# Mutations in a minibinder against an excisionase family protein

The target was an excisionase family DNA-binding protein from Bacillales.

Target sequence: MEQGILLQRPEVDSLIRPELPPTLDVLDAAQYLKVSKYTVINRIKEGKLPAYKQGKYWRIKREWLLKYEESLGPKESNTK

Starting minibinder sequence: SSPEMEAIMQAAVAEGAKNTAKNQPEVSVETAKKAIEQIARGKNIEKVLANYPQLSESAKDLIVEEADDVEDAMEKAQQ

This is the structural model for those sequences.
Amino acid sequence: MEQGILLQRPEVDSLIRPELPPTLDVLDAAQYLKVSKYTVINRIKEGKLPAYKQGKYWRIKREWLLKYEESLGPKESNTK
Amino acid sequence: SSPEMEAIMQAAVAEGAKNTAKNQPEVSVETAKKAIEQIARGKNIEKVLANYPQLSESAKDLIVEEADDVEDAMEKAQQ
Repeated sequence: MEQGILLQRPEVDSLIRPELPPTLDVLDAAQYLKVSKYTVINRIKEGKLPAYKQGKYWRIKREWLLKYEESLGPKESNTK
Repeated sequence: SSPEMEAIMQAAVAEGAKNTAKNQPEVSVETAKKAIEQIARGKNIEKVLANYPQLSESAKDLIVEEADDVEDAMEKAQQ
């Protein structure tokens, strides 16, 4: 599974609409990164994946997740 | 941290452990307490849960949620 696709088509017919919501929960992020939800929570607590609390839920902005993913892939460097 | 903050930590951990054992009867209060406290103190969640391979996924999820509640309680107590 490449992404967590919802059961039904988006409310907008356009394929321009992004697959990721503007703000993700831990499960969304875990599915996208293909890791366990506990790995996501660990990365948040380590300060490596930016996130904020909304009540009891960790919320991750889409741009933070994409930036985090970019730092992992092309730059498998220890300097970061 | 102060003795007062440690008391708040232990009270929150005990409450979370009681709730865990109530909702997952196979989990002892003592097991839940140990796991919740370690996670709430910042230990790696996967490493902590690896010490408890017999726990169901739902029990592990609940322990992590209860540890998060402990962290919230500690943050509020510091304000």

All structures and changes in binding described here were computed with a model, not measured.

## Trial 1: p.Ile45Gln

The mutation p.Ile45Gln was predicted to weaken binding greatly relative to the parent, the starting design. In binder helix 3, Ile45 had packed against target Tyr38, Ile41 and Asn42, with a backbone hydrogen bond to Asn42. The variant could not be placed reliably on the target, probably because a polar amide suited this largely nonpolar patch poorly.

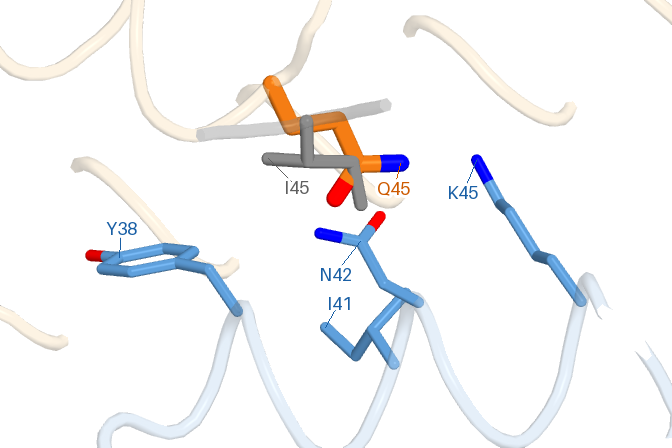
The p.Ile45Gln site, with the old side chain in gray, the new one in orange and target Tyr38, Ile41, Asn42 and Lys45 in blue. Here and below, any dashes link polar atoms that lie close in one sampled model; the discussion ignores those that don't recur across predictions.

## Trial 2: p.Glu71Arg

Predicted affinity decreased with p.Glu71Arg. The parent's Glu71, in helix 4, formed a salt bridge with target Lys45. Arginine presumably turned that attraction into repulsion, although the modelled complex was too uncertain to show it.

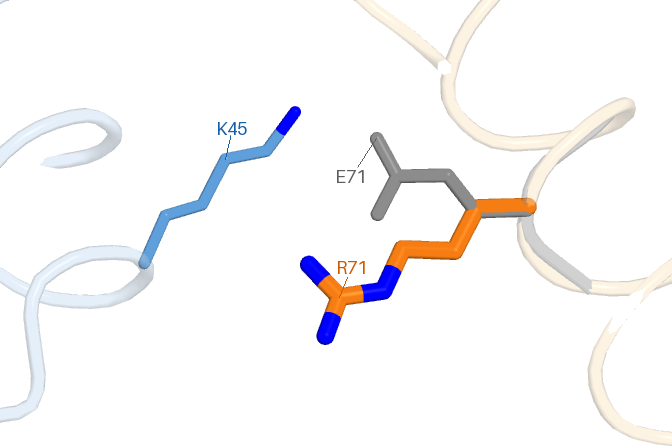
The p.Glu71Arg variant overlaid on the parent's pose, beside target Lys45.

## Trial 3: p.Asn44Tyr

With p.Asn44Tyr, the design was predicted to bind far worse. Asn44, in a binder loop, had hydrogen-bonded to target Asn42. No dependable binding arrangement emerged for the variant, whose bulky ring may have been unable to reproduce the small amide's bond.

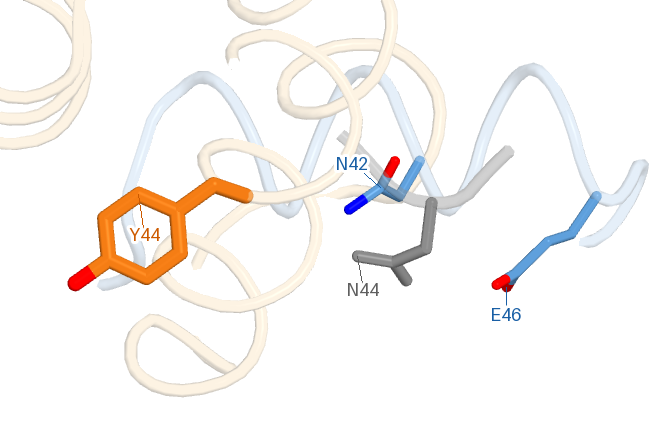
The p.Asn44Tyr variant superimposed on the parent's pose, with target Asn42 and Glu46.

## Trial 4: p.Asp61Gln

Predicted affinity was lower after p.Asp61Gln. In binder helix 4, Asp61 had made a salt bridge with target Lys37 and both side-chain and backbone hydrogen bonds to target Tyr38. Glutamine kept the backbone bond but lost the other, and offered Lys37 only a hydrogen bond. Losing the charge pairing probably contributed to the decline.

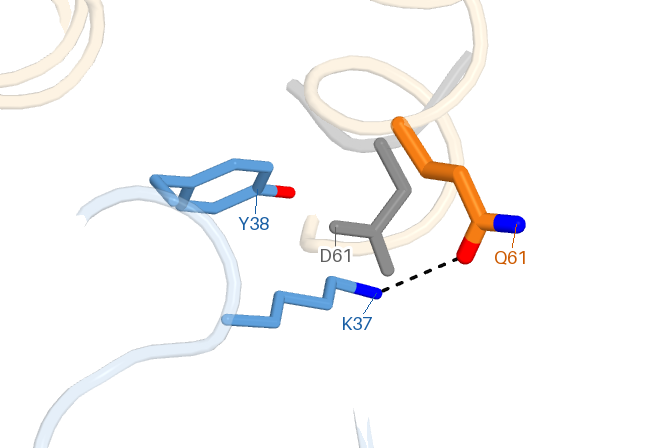
The p.Asp61Gln site with target Lys37 and Tyr38.

## Trial 5: p.Val64Tyr

The helix 4 mutation p.Val64Tyr sharply decreased predicted affinity. The parent's valine rested against target Tyr38, whereas the variant's position on the target was uncertain. A space suited to a compact hydrophobic group may have been too tight for tyrosine.

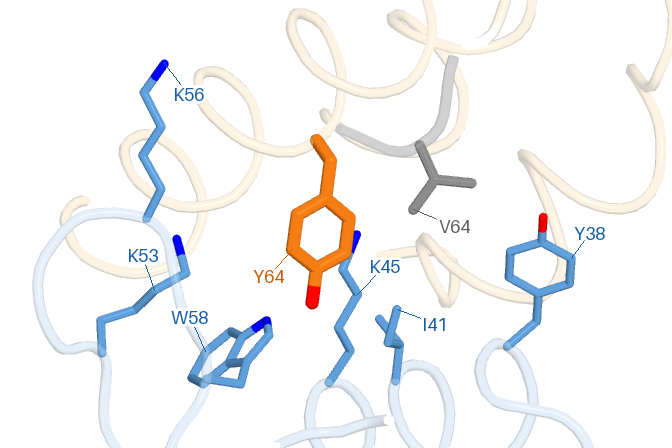
The p.Val64Tyr variant overlaid on the parent's pose, with target residues including Tyr38, Ile41 and Trp58.

## Trial 6: p.Asp61Lys

Introducing p.Asp61Lys was predicted to weaken binding severely. The model gave no trustworthy complex, but a positive side chain now replaced the acidic partner of target Lys37. Repulsion would explain why this cost more than neutral glutamine had.

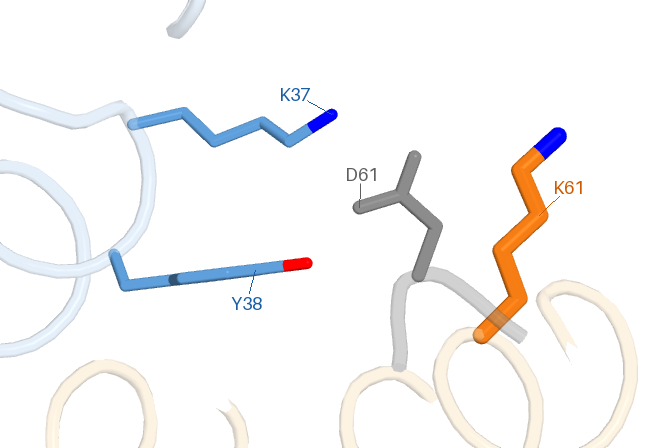
The p.Asp61Lys variant set on the parent's pose, near target Lys37 and Tyr38.

## Trial 7: p.Asp61Tyr

The p.Asp61Tyr variant had much lower predicted affinity. Its contacts could not be assigned with confidence, but tyrosine added bulk and had no charge to pair with target Lys37. Glutamine, lysine and tyrosine had all fallen short, suggesting a need for a small acidic residue. The starting design remained the parent.

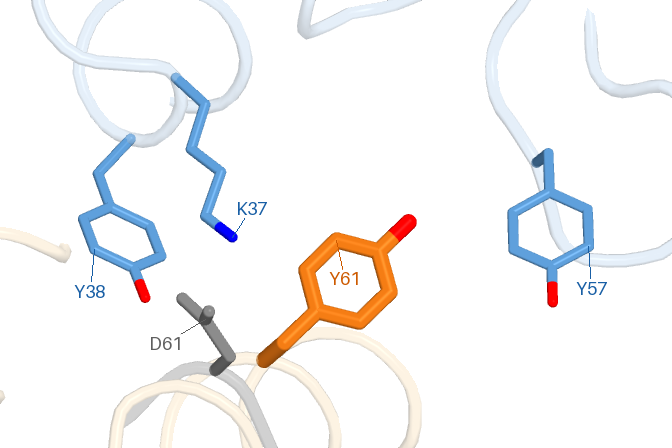
The p.Asp61Tyr site with target Lys37, Tyr38 and Tyr57.

## Trial 8: p.Lys47Asp and p.Asp72Glu

Together, p.Lys47Asp and p.Asp72Glu increased predicted affinity. In binder helix 3, Lys47 had made no persistent contact, and its replacement only grazed target Lys80. In helix 4, Asp72 had scarcely reached target Lys53, whereas the longer glutamate formed a salt bridge with it. Binder Glu46 also gained packing against target Lys80.

Both longer reach and added negative charge plausibly suited this lysine-rich surface, but neither mutation was tested alone. Both were carried into the new parent.

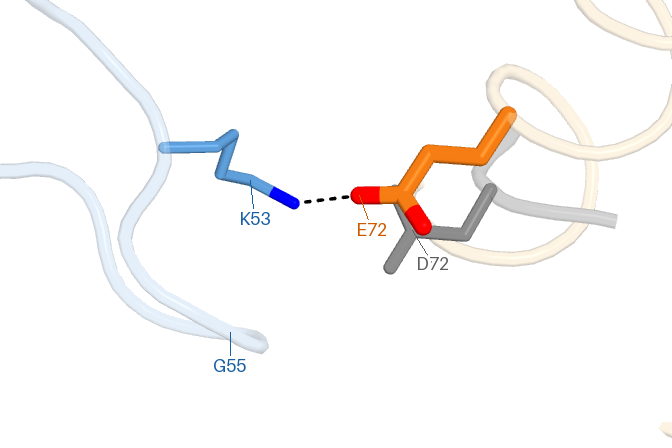
The p.Asp72Glu site with target Lys53 and Gly55.

## Trial 9: p.Lys60Phe

The mutation p.Lys60Phe was predicted to strengthen binding. Lys60, in binder helix 4, had only brushed target Tyr38, while phenylalanine packed against it, probably burying more of the aromatic ring. Elsewhere, binder Asp68 gained a salt bridge with target Lys45, binder Glu46 lost its packing on target Lys80, and binder Asp61 lost its backbone hydrogen bond to Tyr38. This variant became the parent.

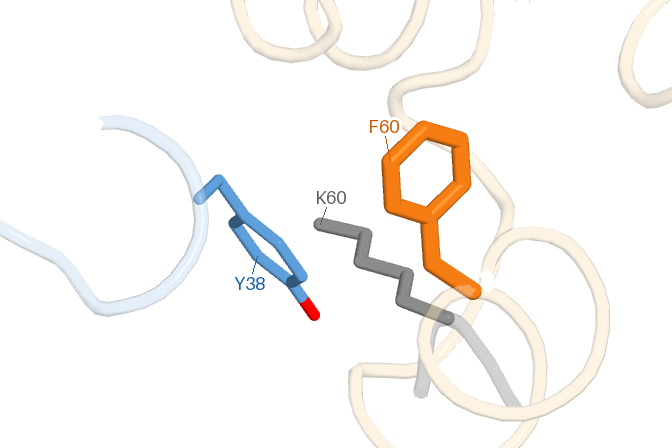
The p.Lys60Phe site beside target Tyr38.

## Trial 10: p.Asn44His

The design carrying p.Asn44His was predicted to bind worse than the parent. Histidine traded the hydrogen bond to target Asn42 for packing, and bonded to target Glu46 instead. The binder's own Glu46 gained hydrogen bonds to target Asn42 and the backbone of target Thr39, while binder Ile45 lost contact with target Lys45. Taken with the tyrosine result, this suggested that a ring fitted the loop less well than asparagine, even when it brought new contacts.

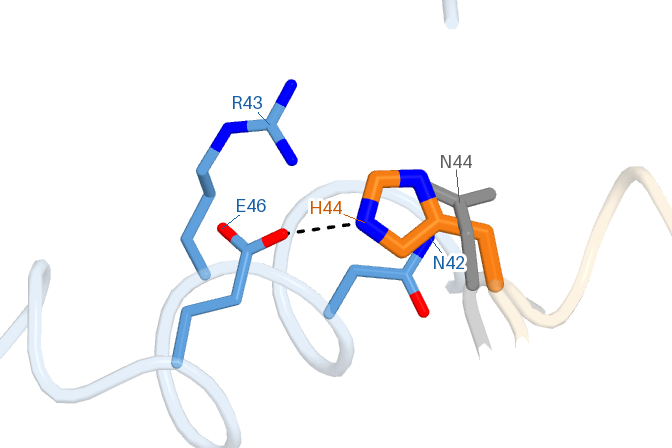
The p.Asn44His site with target Asn42, Arg43 and Glu46.

## Trial 11: p.Lys43Thr

Predicted affinity was essentially unchanged by p.Lys43Thr. Neither residue at this binder loop position engaged the target consistently, which probably explained the indifference. The parent kept its lysine.

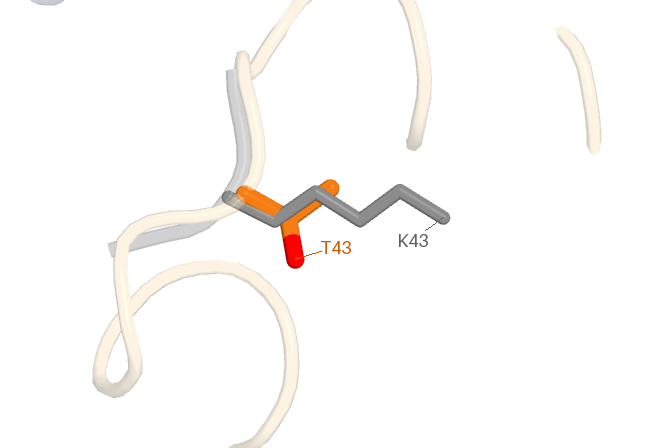
The p.Lys43Thr site, with no target residue near enough to draw.

## Trial 12: p.Phe60Leu

A decrease in predicted affinity followed p.Phe60Leu. Where the parent's phenylalanine lay against target Tyr38, leucine made only marginal contact. Hydrophobicity alone seemed insufficient without the ring's reach and broad face, and Phe60 stayed.

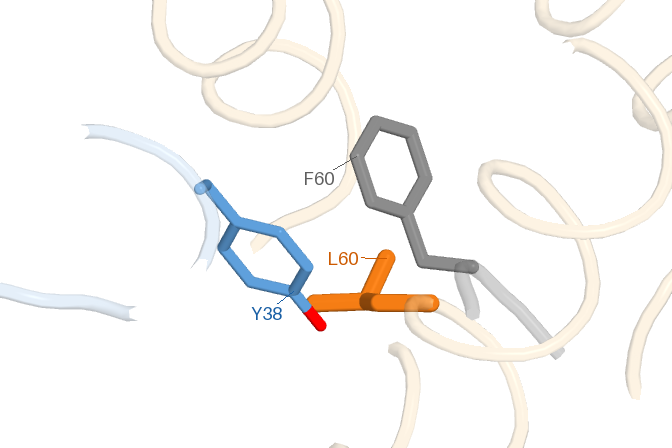
The p.Phe60Leu site beside target Tyr38.

## Trial 13: p.Asp68His and p.Asp69Gln

Combining p.Asp68His and p.Asp69Gln made predicted affinity far lower. In the parent's helix 4, Asp68 formed salt bridges with target Lys45 and Lys53 and packed against the latter, while Asp69 paired with target Lys56. The variant had no well-defined binding mode. Removing neighbouring negative charges was the likely cause, though the share of each mutation was unknown.

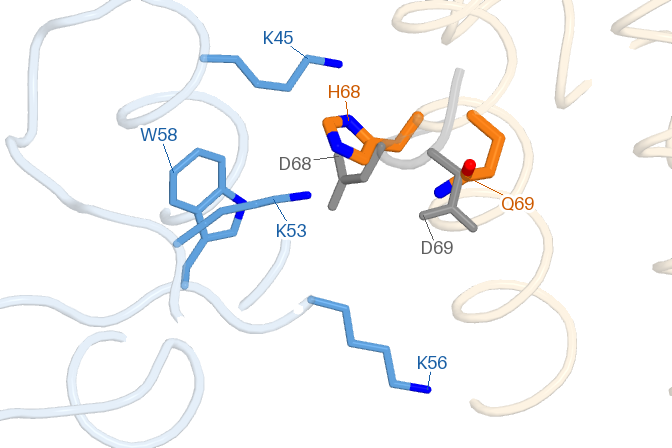
The p.Asp68His and p.Asp69Gln sites with target Lys45, Lys53, Lys56 and Trp58.

## Trial 14: p.Ile45Pro

The p.Ile45Pro variant was predicted to bind much worse. The parent's isoleucine nestled among target Tyr38, Ile41, Asn42 and Lys45, and no reliable complex was obtained with proline. Proline has less reach and lacks a backbone amide hydrogen, so it may have disrupted both this packing and the backbone bond to Asn42.

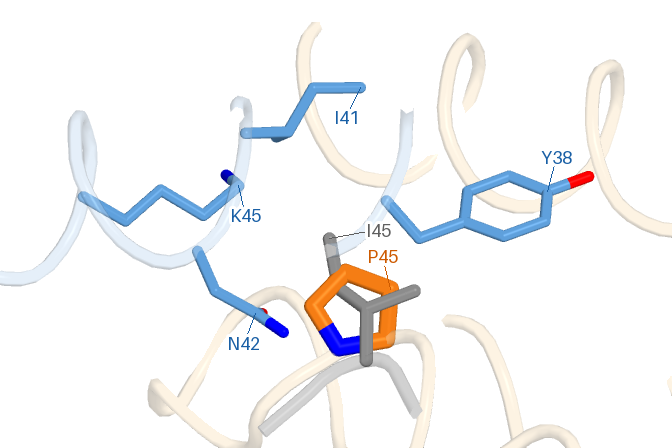
The p.Ile45Pro variant overlaid on the parent's pose, with target Tyr38, Ile41, Asn42 and Lys45.

## Trial 15: p.Glu46Ile

Predicted affinity was higher with p.Glu46Ile. In binder helix 3, Glu46 had hydrogen-bonded to target Ser36 and Thr39 and leaned on target Tyr38. Isoleucine gave up those bonds but packed against both Tyr38 and target Lys80, and binder Asp47 gained a salt bridge with Lys80. The old hydrogen bonds may not have repaid the cost of partly removing a carboxylate from water. The mutation was carried forward.

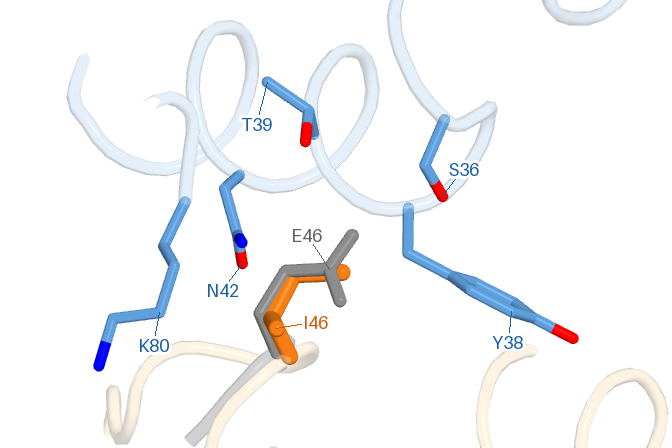
The p.Glu46Ile site with target Ser36, Tyr38, Thr39, Asn42 and Lys80.

## Trial 16: p.Asp68Arg

The charge reversal p.Asp68Arg was predicted to weaken binding. In this parent, Asp68 packed and formed a salt bridge with target Lys53, and hydrogen-bonded to target Trp58. Arginine lay against Trp58 but brought a positive charge close to Lys53. Target Lys45 also lost its packing with binder Ile45 and gained a hydrogen bond to the backbone of binder Ile39. Repulsion probably outweighed the new contacts, and Asp68 was retained.

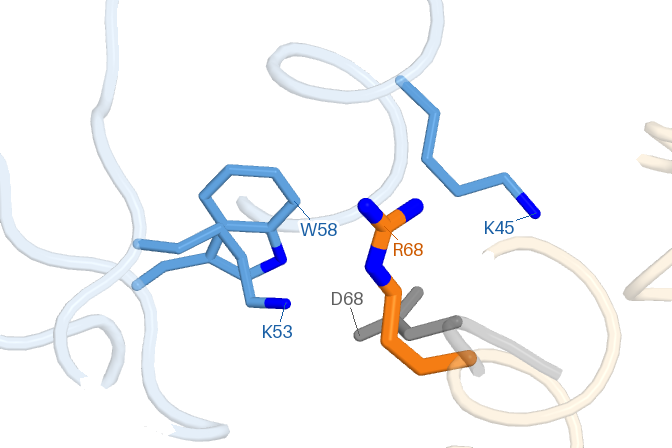
The p.Asp68Arg site with target Lys45, Lys53 and Trp58.

## The design with p.Glu46Ile, p.Lys47Asp, p.Lys60Phe and p.Asp72Glu

The best design came from trial 15. It was predicted to bind far better than the starting design, and its interface was modelled with confidence.

Final sequence: SSPEMEAIMQAAVAEGAKNTAKNQPEVSVETAKKAIEQIARGKNIIDVLANYPQLSESAFDLIVEEADDVEEAMEKAQQ

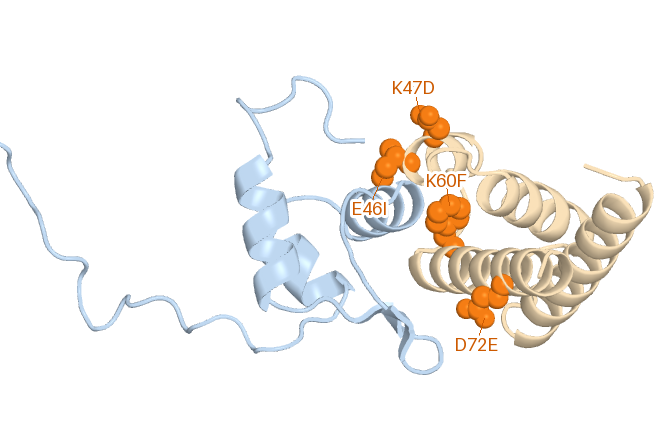
The whole final complex, with the target in pale blue, the binder in pale orange and the side chains changed from the start as orange spheres.

The predictions favored a hydrophobic cluster around target Tyr38, built from binder Ile45, Ile46, Leu49, Phe60 and Val64. They preferred branched nonpolar side chains at positions 45 and 46, an aromatic ring at 60 and a compact residue at 64. Beside this cluster, the small amide of binder Asn44 suited target Asn42.

They also favored acidic binder residues facing the target's lysines: Glu57 and Asp61 with Lys37, Glu71 with Lys45, Asp68 and Glu72 with Lys53, Asp69 with Lys56, and Asp47 with Lys80. By these predictions, the binder changes to avoid were losing the acid at 61, reversing the charge at 68 or 71, neutralizing 68 and 69 together, placing glutamine or proline at 45, and introducing rings at 44 or 64.